# Nanobody mutations against a YCII-related domain

The target, a YCII-related domain-containing protein from Actinomycetes, poses a problem of mixed charge. The site combines glutamate-rich helical surface, interspersed with arginines, and an adjoining strand. A binder must accommodate both signs of charge while paying the cost of stripping water from them.

Target sequence: MLVVELVFAPAPERLAARPAHRAALAGLHAEGQLFAAGPWADDQGALLVFVVGRERLEEILEEDPYYRRTPGVEVRSVREWSPVVGFGPRRRVSGAGC

Starting nanobody: EVQLVESGGGLVQPGGSLRLSCAASGFTISSASMAWFRQAPGKEREFVAESTRRGRTFYGASVVGRFTMSRDDSKNTVYLQMNSLRAEDTAVYYCAAFIFGSPTGRFRYWGQGTLVTVSS

Here is the predicted structure of the unmutated complex.
């Protein structure tokens, strides 16, 4: 899985861009490409967990202006994550969205 | 060693044109998204243009229709053609690179900048 961490700075443009960005995330989640995404509790950044390869992730990060072309948003890191629990063949439906 | 060297900045009158160049070394620009940013005194850095590894080009709202970004792979160089220049385009212009597969996901490499002054 590929994990993206965002860092936020104060900018009205970020809040203005957020509805379109969240709509794009909902589409990716419905298509099985995004596992989960959300801001930290302090709203100083966000975490996104993608179920795609690096080529597809590059396409996603290019097409959505939120990541690289929106004031107040910076991609801090893109890291490969290999969970040892929660993503096995025996995974059960959970309340991850609740 | 990755290096980005901007050139072509200078003094130009309003309505004039300049072409900025950014020569890259230590990597092939075909493996990278290349971008221009600018910073005016007392302001935050502003996105100007991006030419992606995949052939897409994006522009900031303040420059769309006036600026054109291009690549020359044979010279490992990107360009910013700036037309219809205005006083508000006065800034230091920075070339930046994001190399595909980088663990940061952001423009990691930056040039030292070239000054553009638009003044009568």
């Amino acid at each position: 899985m590929l994990v993206v961490e965002l860092v936020f700075a104060p900018a009205p443009e970020r809040l203005a861009a957020r509805p379109a960005h969240r709509a794009a995330l909902a589409g990716l989640h419905a298509e099985g490409q995004l596992f989960a995404a959300g801001p930290w509790a302090d709203d100083q950044g966000a975490l996104l967990v993608f179920v795609v390869g690096r080529e597809r992730l590059e396409e996603i990060l290019e097409e959505d202006p939120y990541y690289r072309r929106t004031p107040g948003v910076e991609v801090r890191s893109v890291r490969e994550w290999s969970p040892v629990v929660g993503f096995g063949p025996r995974r059960r439906v959970s309340g991850a969205g609740c | 060693e990755v290096q980005l060297v901007e050139s072509g900045g200078g003094l130009v009158q309003p309505g004039g044109s300049l072409r900025l160049s950014c020569a890259a070394s230590g990597f092939t620009i075909s493996s990278a998204s290349m971008a221009w940013f600018r910073q005016a005194p007392g302001k935050e850095r502003e996105f100007v243009a991006e030419s992606t590894r995949r052939g897409r080009t994006f522009y900031g709202a303040s420059v769309v229709g006036r600026f054109t970004m291009s690549r020359d792979d044979s010279k490992n160089t990107v360009y910013l053609q700036m037309n219809s220049l205005r006083a508000e385009d006065t800034a230091v212009y920075y070339c930046a690179a994001f190399i595909f597969g980088s663990p940061t996901g952001r423009f990691r490499y930056w040039g030292q900048g070239t000054l553009v002054t638009v003044s009568s």

Residues are numbered sequentially along each chain, not by an antibody scheme, and belong to the binder unless assigned to the target. All structures and binding effects here were computed, not measured. Each mutant was made from, and compared with, the best design so far.

## 1. R108N

R108N was predicted to improve binding and was kept. Neither side chain at this CDR3 position touched the target consistently, so the contacts did not explain the gain.

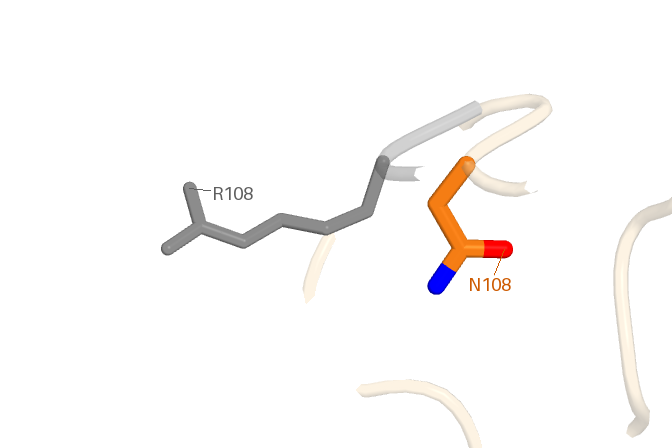
R108N, with the old side chain gray and the new one orange; target residues, blue in close-ups, are too distant to be drawn. Only one of the repeated predictions is pictured each time, with dashes for its possible hydrogen bonds; a bond that most other predictions lack is treated as absent in the text.

## 2. R106P

R106P was computed to be favorable and was carried forward. The CDR3 arginine had formed a salt bridge with target E74 and a hydrogen bond to the backbone of target V75, whereas proline made no lasting contact. The binder shifted, bringing R53 against target E58 and moving F100 from target E55 to L57 and L61. This more hydrophobic seat may have outweighed the lost bonds.

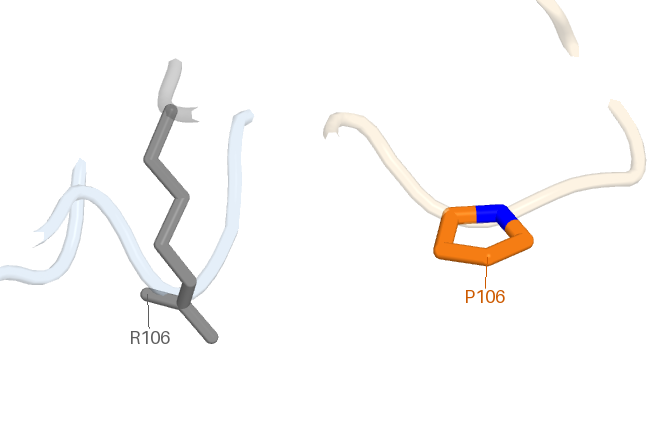
R106P, with the old binder overlaid on the new pose and no target residue near enough to draw.

## 3. P103R

Predicted binding was stronger with P103R, which was retained. Proline at this CDR3 position had lacked a stable contact, but arginine reached target E80 in a salt bridge. The F100 backbone also gained a hydrogen bond to target R54. Either the charge pair or a less constrained loop could have contributed.

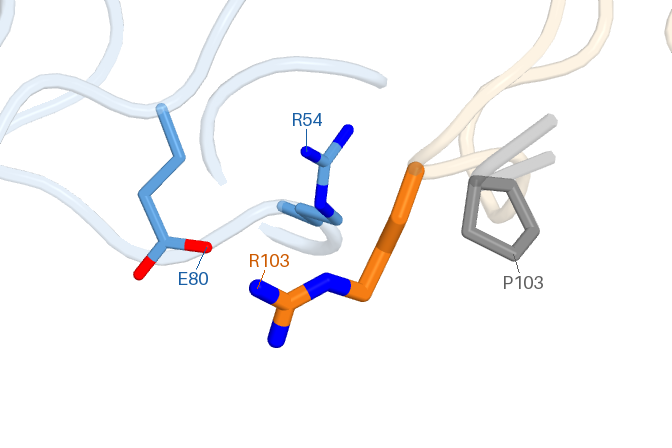
P103R with target R54 and E80.

## 4. F98V/T104S/P106R

The CDR3 mutant F98V/T104S/P106R was expected to be a stronger binder and became the best design so far. V98 lay against target R68, as phenylalanine had, and S104 grazed target V75, R76 and S77, where threonine had made no consistent contact. The restored R106 rested against target E74 and V75, forming a salt bridge with the former and hydrogen bonds to the target backbone at V75 and R76.

The pose moved again. S33 gained a hydrogen bond to target E62 and F100 settled against target R54 and E55, while salt bridges from E50 to target R68 and from R53 to target E58 disappeared. No single mutation could be credited.

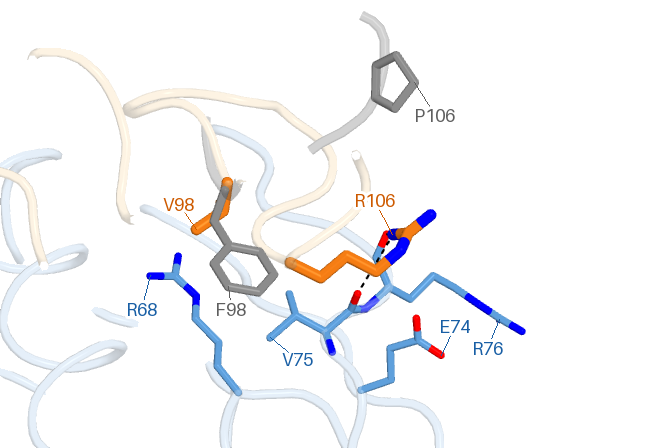
P106R and F98V with target R68, E74, V75 and R76, the old binder overlaid on the new pose.

## 5. V98I/F100M/R106K

V98I/F100M/R106K was predicted to impair binding and was discarded. I98 still met target R68, but methionine lost the contacts of F100 with target R54, E55 and E58. Lysine, lacking arginine's broad hydrogen-bonding group, retained only packing against target V75. R103 also lost its backbone bond to target V78 and approached the like-charged target R54. Any of these changes could have contributed.

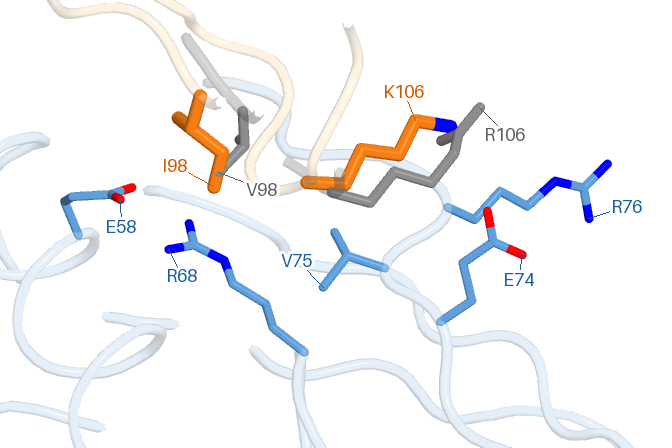
R106K and V98I with target E58, R68, E74, V75 and R76.

## 6. F58L

F58L was computed to be unfavorable and was not kept. The CDR2 phenylalanine had spanned target E62, E63 and R69, whereas leucine only brushed E62 and R69. Nearby R56 lost its salt bridge with target E63. A flat ring probably covered these long side chains better than a branched aliphatic group.

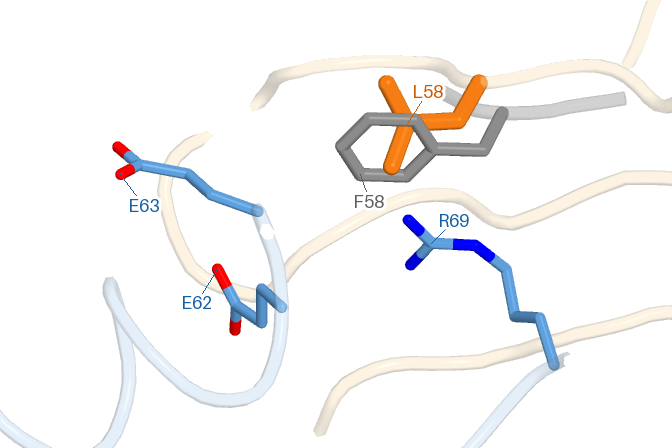
F58L with target E62, E63 and R69.

## 7. R103S

R103S was predicted to be harmless but offered no gain, so arginine stayed. Both residues made the same backbone-to-backbone hydrogen bond with target V78. The earlier salt bridge to target E80 was no longer evident in this pose, which plausibly made the side chain dispensable.

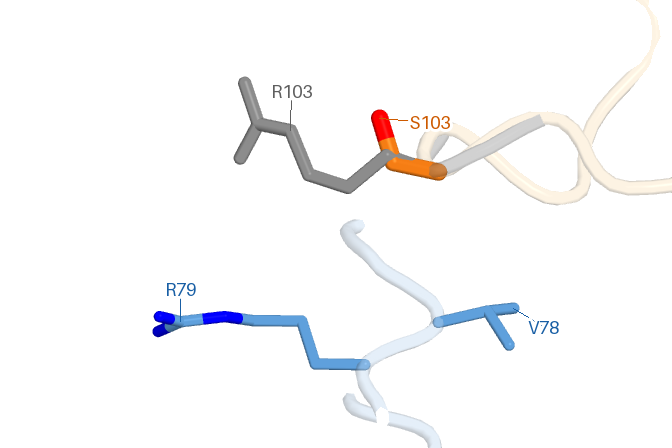
R103S with target V78 and R79.

## 8. V98Q/S102D/F107H

Predicted binding was weaker for V98Q/S102D/F107H, which was dropped. Q98 added a hydrogen bond to its packing against target R68, while D102 lost serine's light contact with target R54 and V78. F107 had rested on target R68, but histidine lay along target V75, S77 and V78, with a backbone bond to R76. As the binder moved, S33 exchanged target E62 for R68, and both R54 and F100 lost contacts with target E55. The new polar bonds apparently did not compensate.

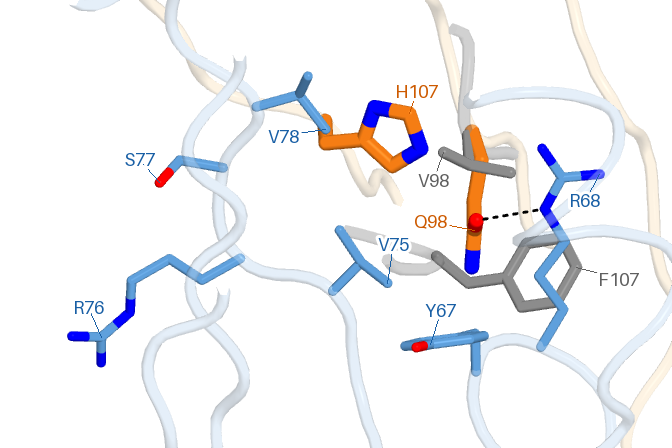
F107H and V98Q with target Y67, R68 and V75 to V78, the old binder overlaid on the new pose.

## 9. F58H

F58H left predicted binding about unchanged, and phenylalanine was retained. Histidine gave up contact with target E62 and E63 but stayed against target R69 and hydrogen-bonded to it. The G101 and S102 backbones also gained bonds to target R54. Together with the leucine result, this suggested that a flat ring mattered more than hydrophobicity at position 58.

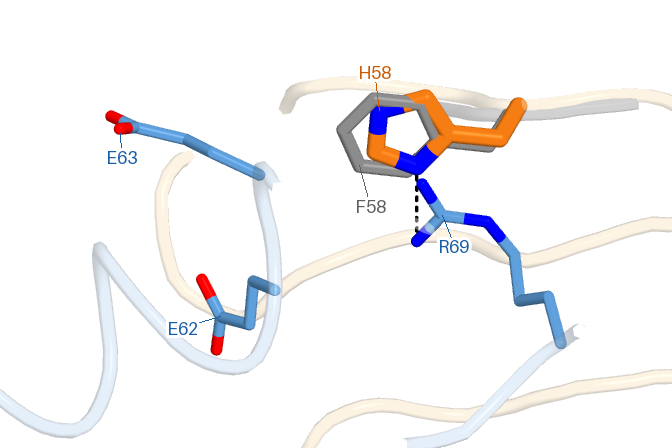
F58H with target E62, E63 and R69.

## 10. F107Q

F107Q was expected to be a much weaker binder and was rejected. Like histidine before it, glutamine left target R68 for V75, S77 and V78. The pose shifted and new salt bridges formed, but S33 lost its bond to target E62, R56 its bridge to target E63, and F100 its contact with target R54. Phenylalanine against the target arginine, an arrangement that allows cation–π attraction, seemed to hold the interface in register.

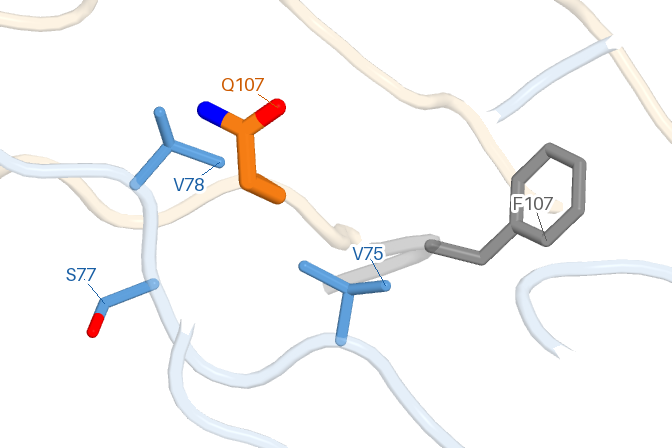
F107Q with target V75, S77 and V78, the old binder overlaid on the new pose.

## 11. S33E/G101D/G105E

S33E/G101D/G105E was predicted to be very harmful and was set aside. S33 in CDR1 had hydrogen-bonded to target E62, G101 had skimmed target R54, and the G105 backbone had bonded to target R68. The mutant could not be placed reliably on the target. Repulsion between E33 and target E62, or the loss of flexible CDR3 glycines, may have been responsible.

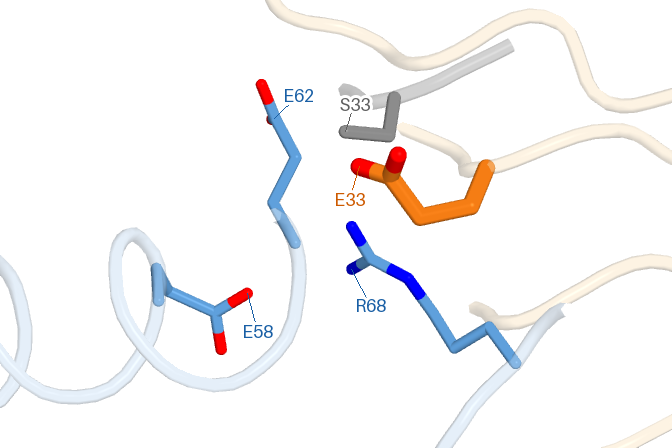
S33E with target E58, E62 and R68.

## 12. T52D/R53I/R106K

T52D/R53I/R106K was computed to be strongly unfavorable and was not adopted. Its binding geometry was too uncertain to assign contacts. The mutations put a negative charge where T52 had touched target E62, removed the arginine paired with target E55, and replaced the arginine that gripped the target strand. Poorer charge matching was a likely but unisolated cause.

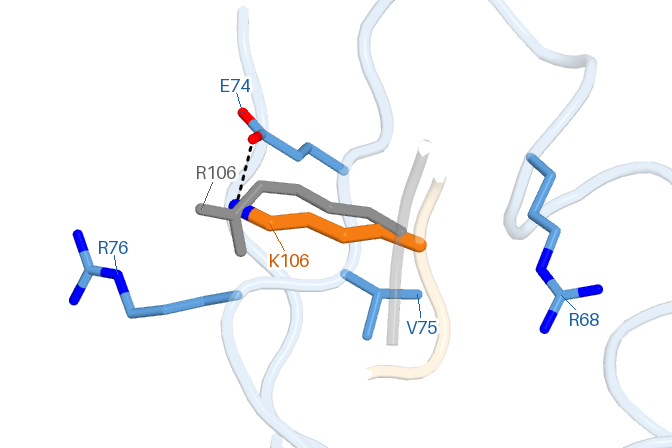
R106K with target R68, E74, V75 and R76.

## 13. T52M/F58Y/F100N

Predicted binding was far weaker with T52M/F58Y/F100N, which was discarded. No dependable model of the complex emerged. T52 and F58 had both touched target E62, so enlarging them may have crowded it, while asparagine removed the ring that had covered target R54, E55 and E58. Their separate effects remained unknown.

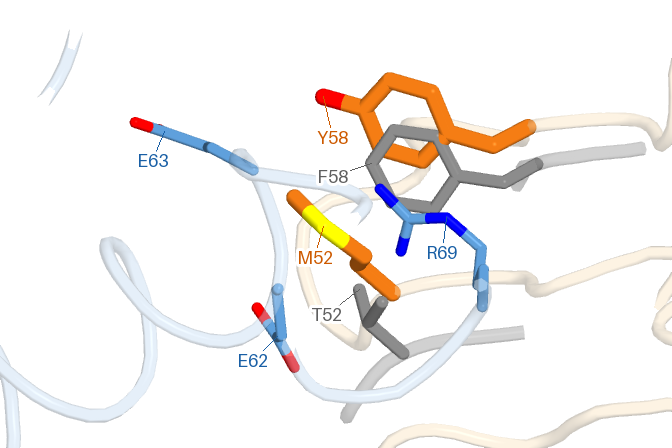
F58Y and T52M with target E62, E63 and R69.

## 14. V98I

V98I alone was predicted to impair binding, and valine stayed. Isoleucine still touched target R68, and E50 gained a salt bridge to that residue. However, F100 lost contact with target R54, and R103 lost its backbone bond to target V78. In this pose, the extra carbon may have nudged CDR3 out of place.

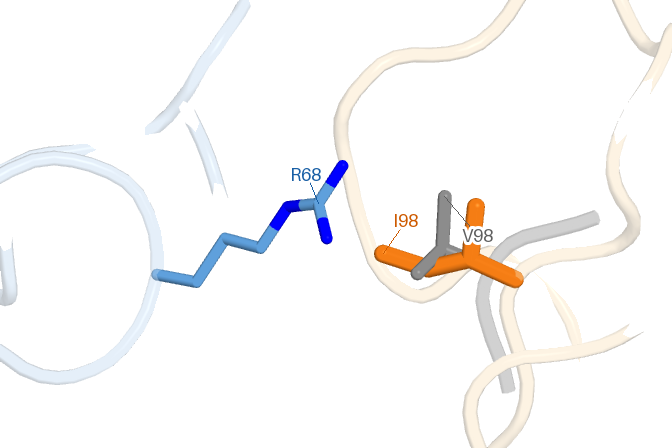
V98I with target R68.

## 15. T52I

T52I was expected to be a far weaker binder and was rejected. Isoleucine lay against target E62 as threonine had, but R54 lost its salt bridge with target E59 and F58 its contact with target E62. A larger side chain without a hydroxyl probably fitted poorly beside the carboxylate and disturbed its CDR2 neighbors.

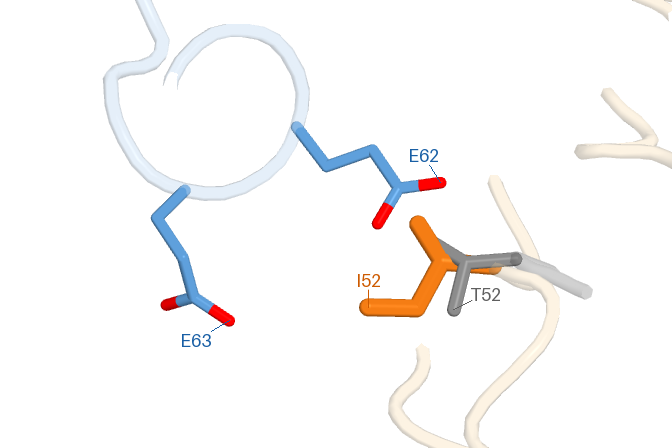
T52I with target E62 and E63.

## 16. S104T

S104T was computed to be essentially neutral, so serine remained. Both residues only grazed target V75, R76 and S77. The result suggested that T104S had contributed little to the predicted gain of mutant 4.

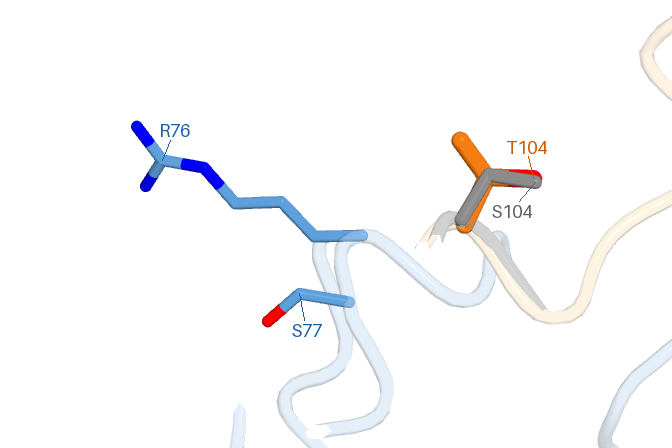
S104T with target R76 and S77.

## 17. R53Y

R53Y was predicted to be harmful and was not kept. Tyrosine traded the salt bridge with target E55 for packing against target E58 and E62, and the G101 backbone gained a bond to target R54. On this acidic surface, a positive charge appeared to be worth more than an aromatic ring.

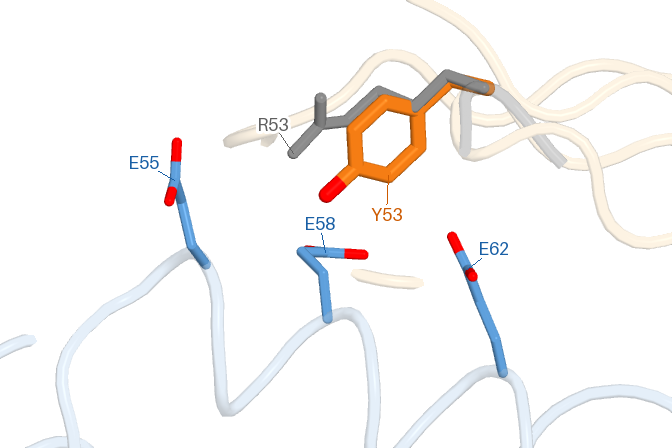
R53Y with target E55, E58 and E62.

## The best design and what the target favors

Mutant 4 was the best design overall, with a confidently modelled interface and far stronger predicted binding than the start. It carried F98V/P103R/T104S/R108N, with the original R106 restored.

Final sequence: EVQLVESGGGLVQPGGSLRLSCAASGFTISSASMAWFRQAPGKEREFVAESTRRGRTFYGASVVGRFTMSRDDSKNTVYLQMNSLRAEDTAVYYCAAVIFGSRSGRFNYWGQGTLVTVSS

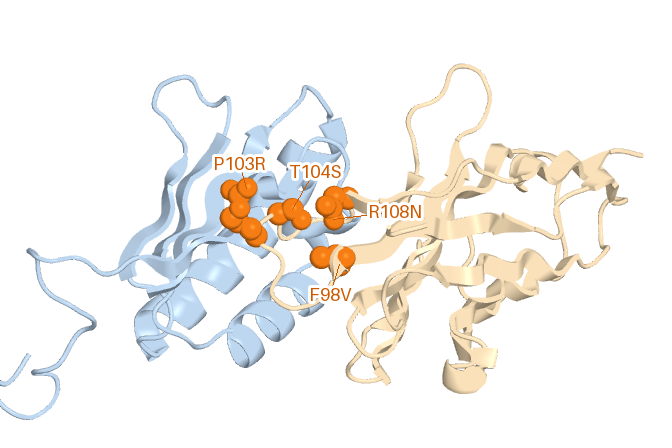
The final complex, with the target pale blue, the binder pale orange and side chains that differ from the start as orange spheres.

The predictions favored a basic CDR2, with R53, R54 and R56 facing target E55, E59 and E63, and small hydroxyl residues, S33 and T52, beside target E62. Target R69 was met by E50, framework F47 and a ring at position 58, either phenylalanine or histidine. Target R68 favored F107, with valine preferred to isoleucine at 98, and also bonded to the G105 backbone.

F100 covered target R54, E55 and E58, although it was never replaced alone. R106 engaged the target strand from E74 to R76, but its value seemed to depend on pose, since proline had been preferred earlier. Positions 103 and 104 tolerated the small polar alternatives tried.

The predictions argued against glutamine at 107, isoleucine at 52, leucine at 58 and tyrosine in place of the charge at 53. Acidic residues near target E62 also looked unfavorable, though they were tested only alongside other mutations.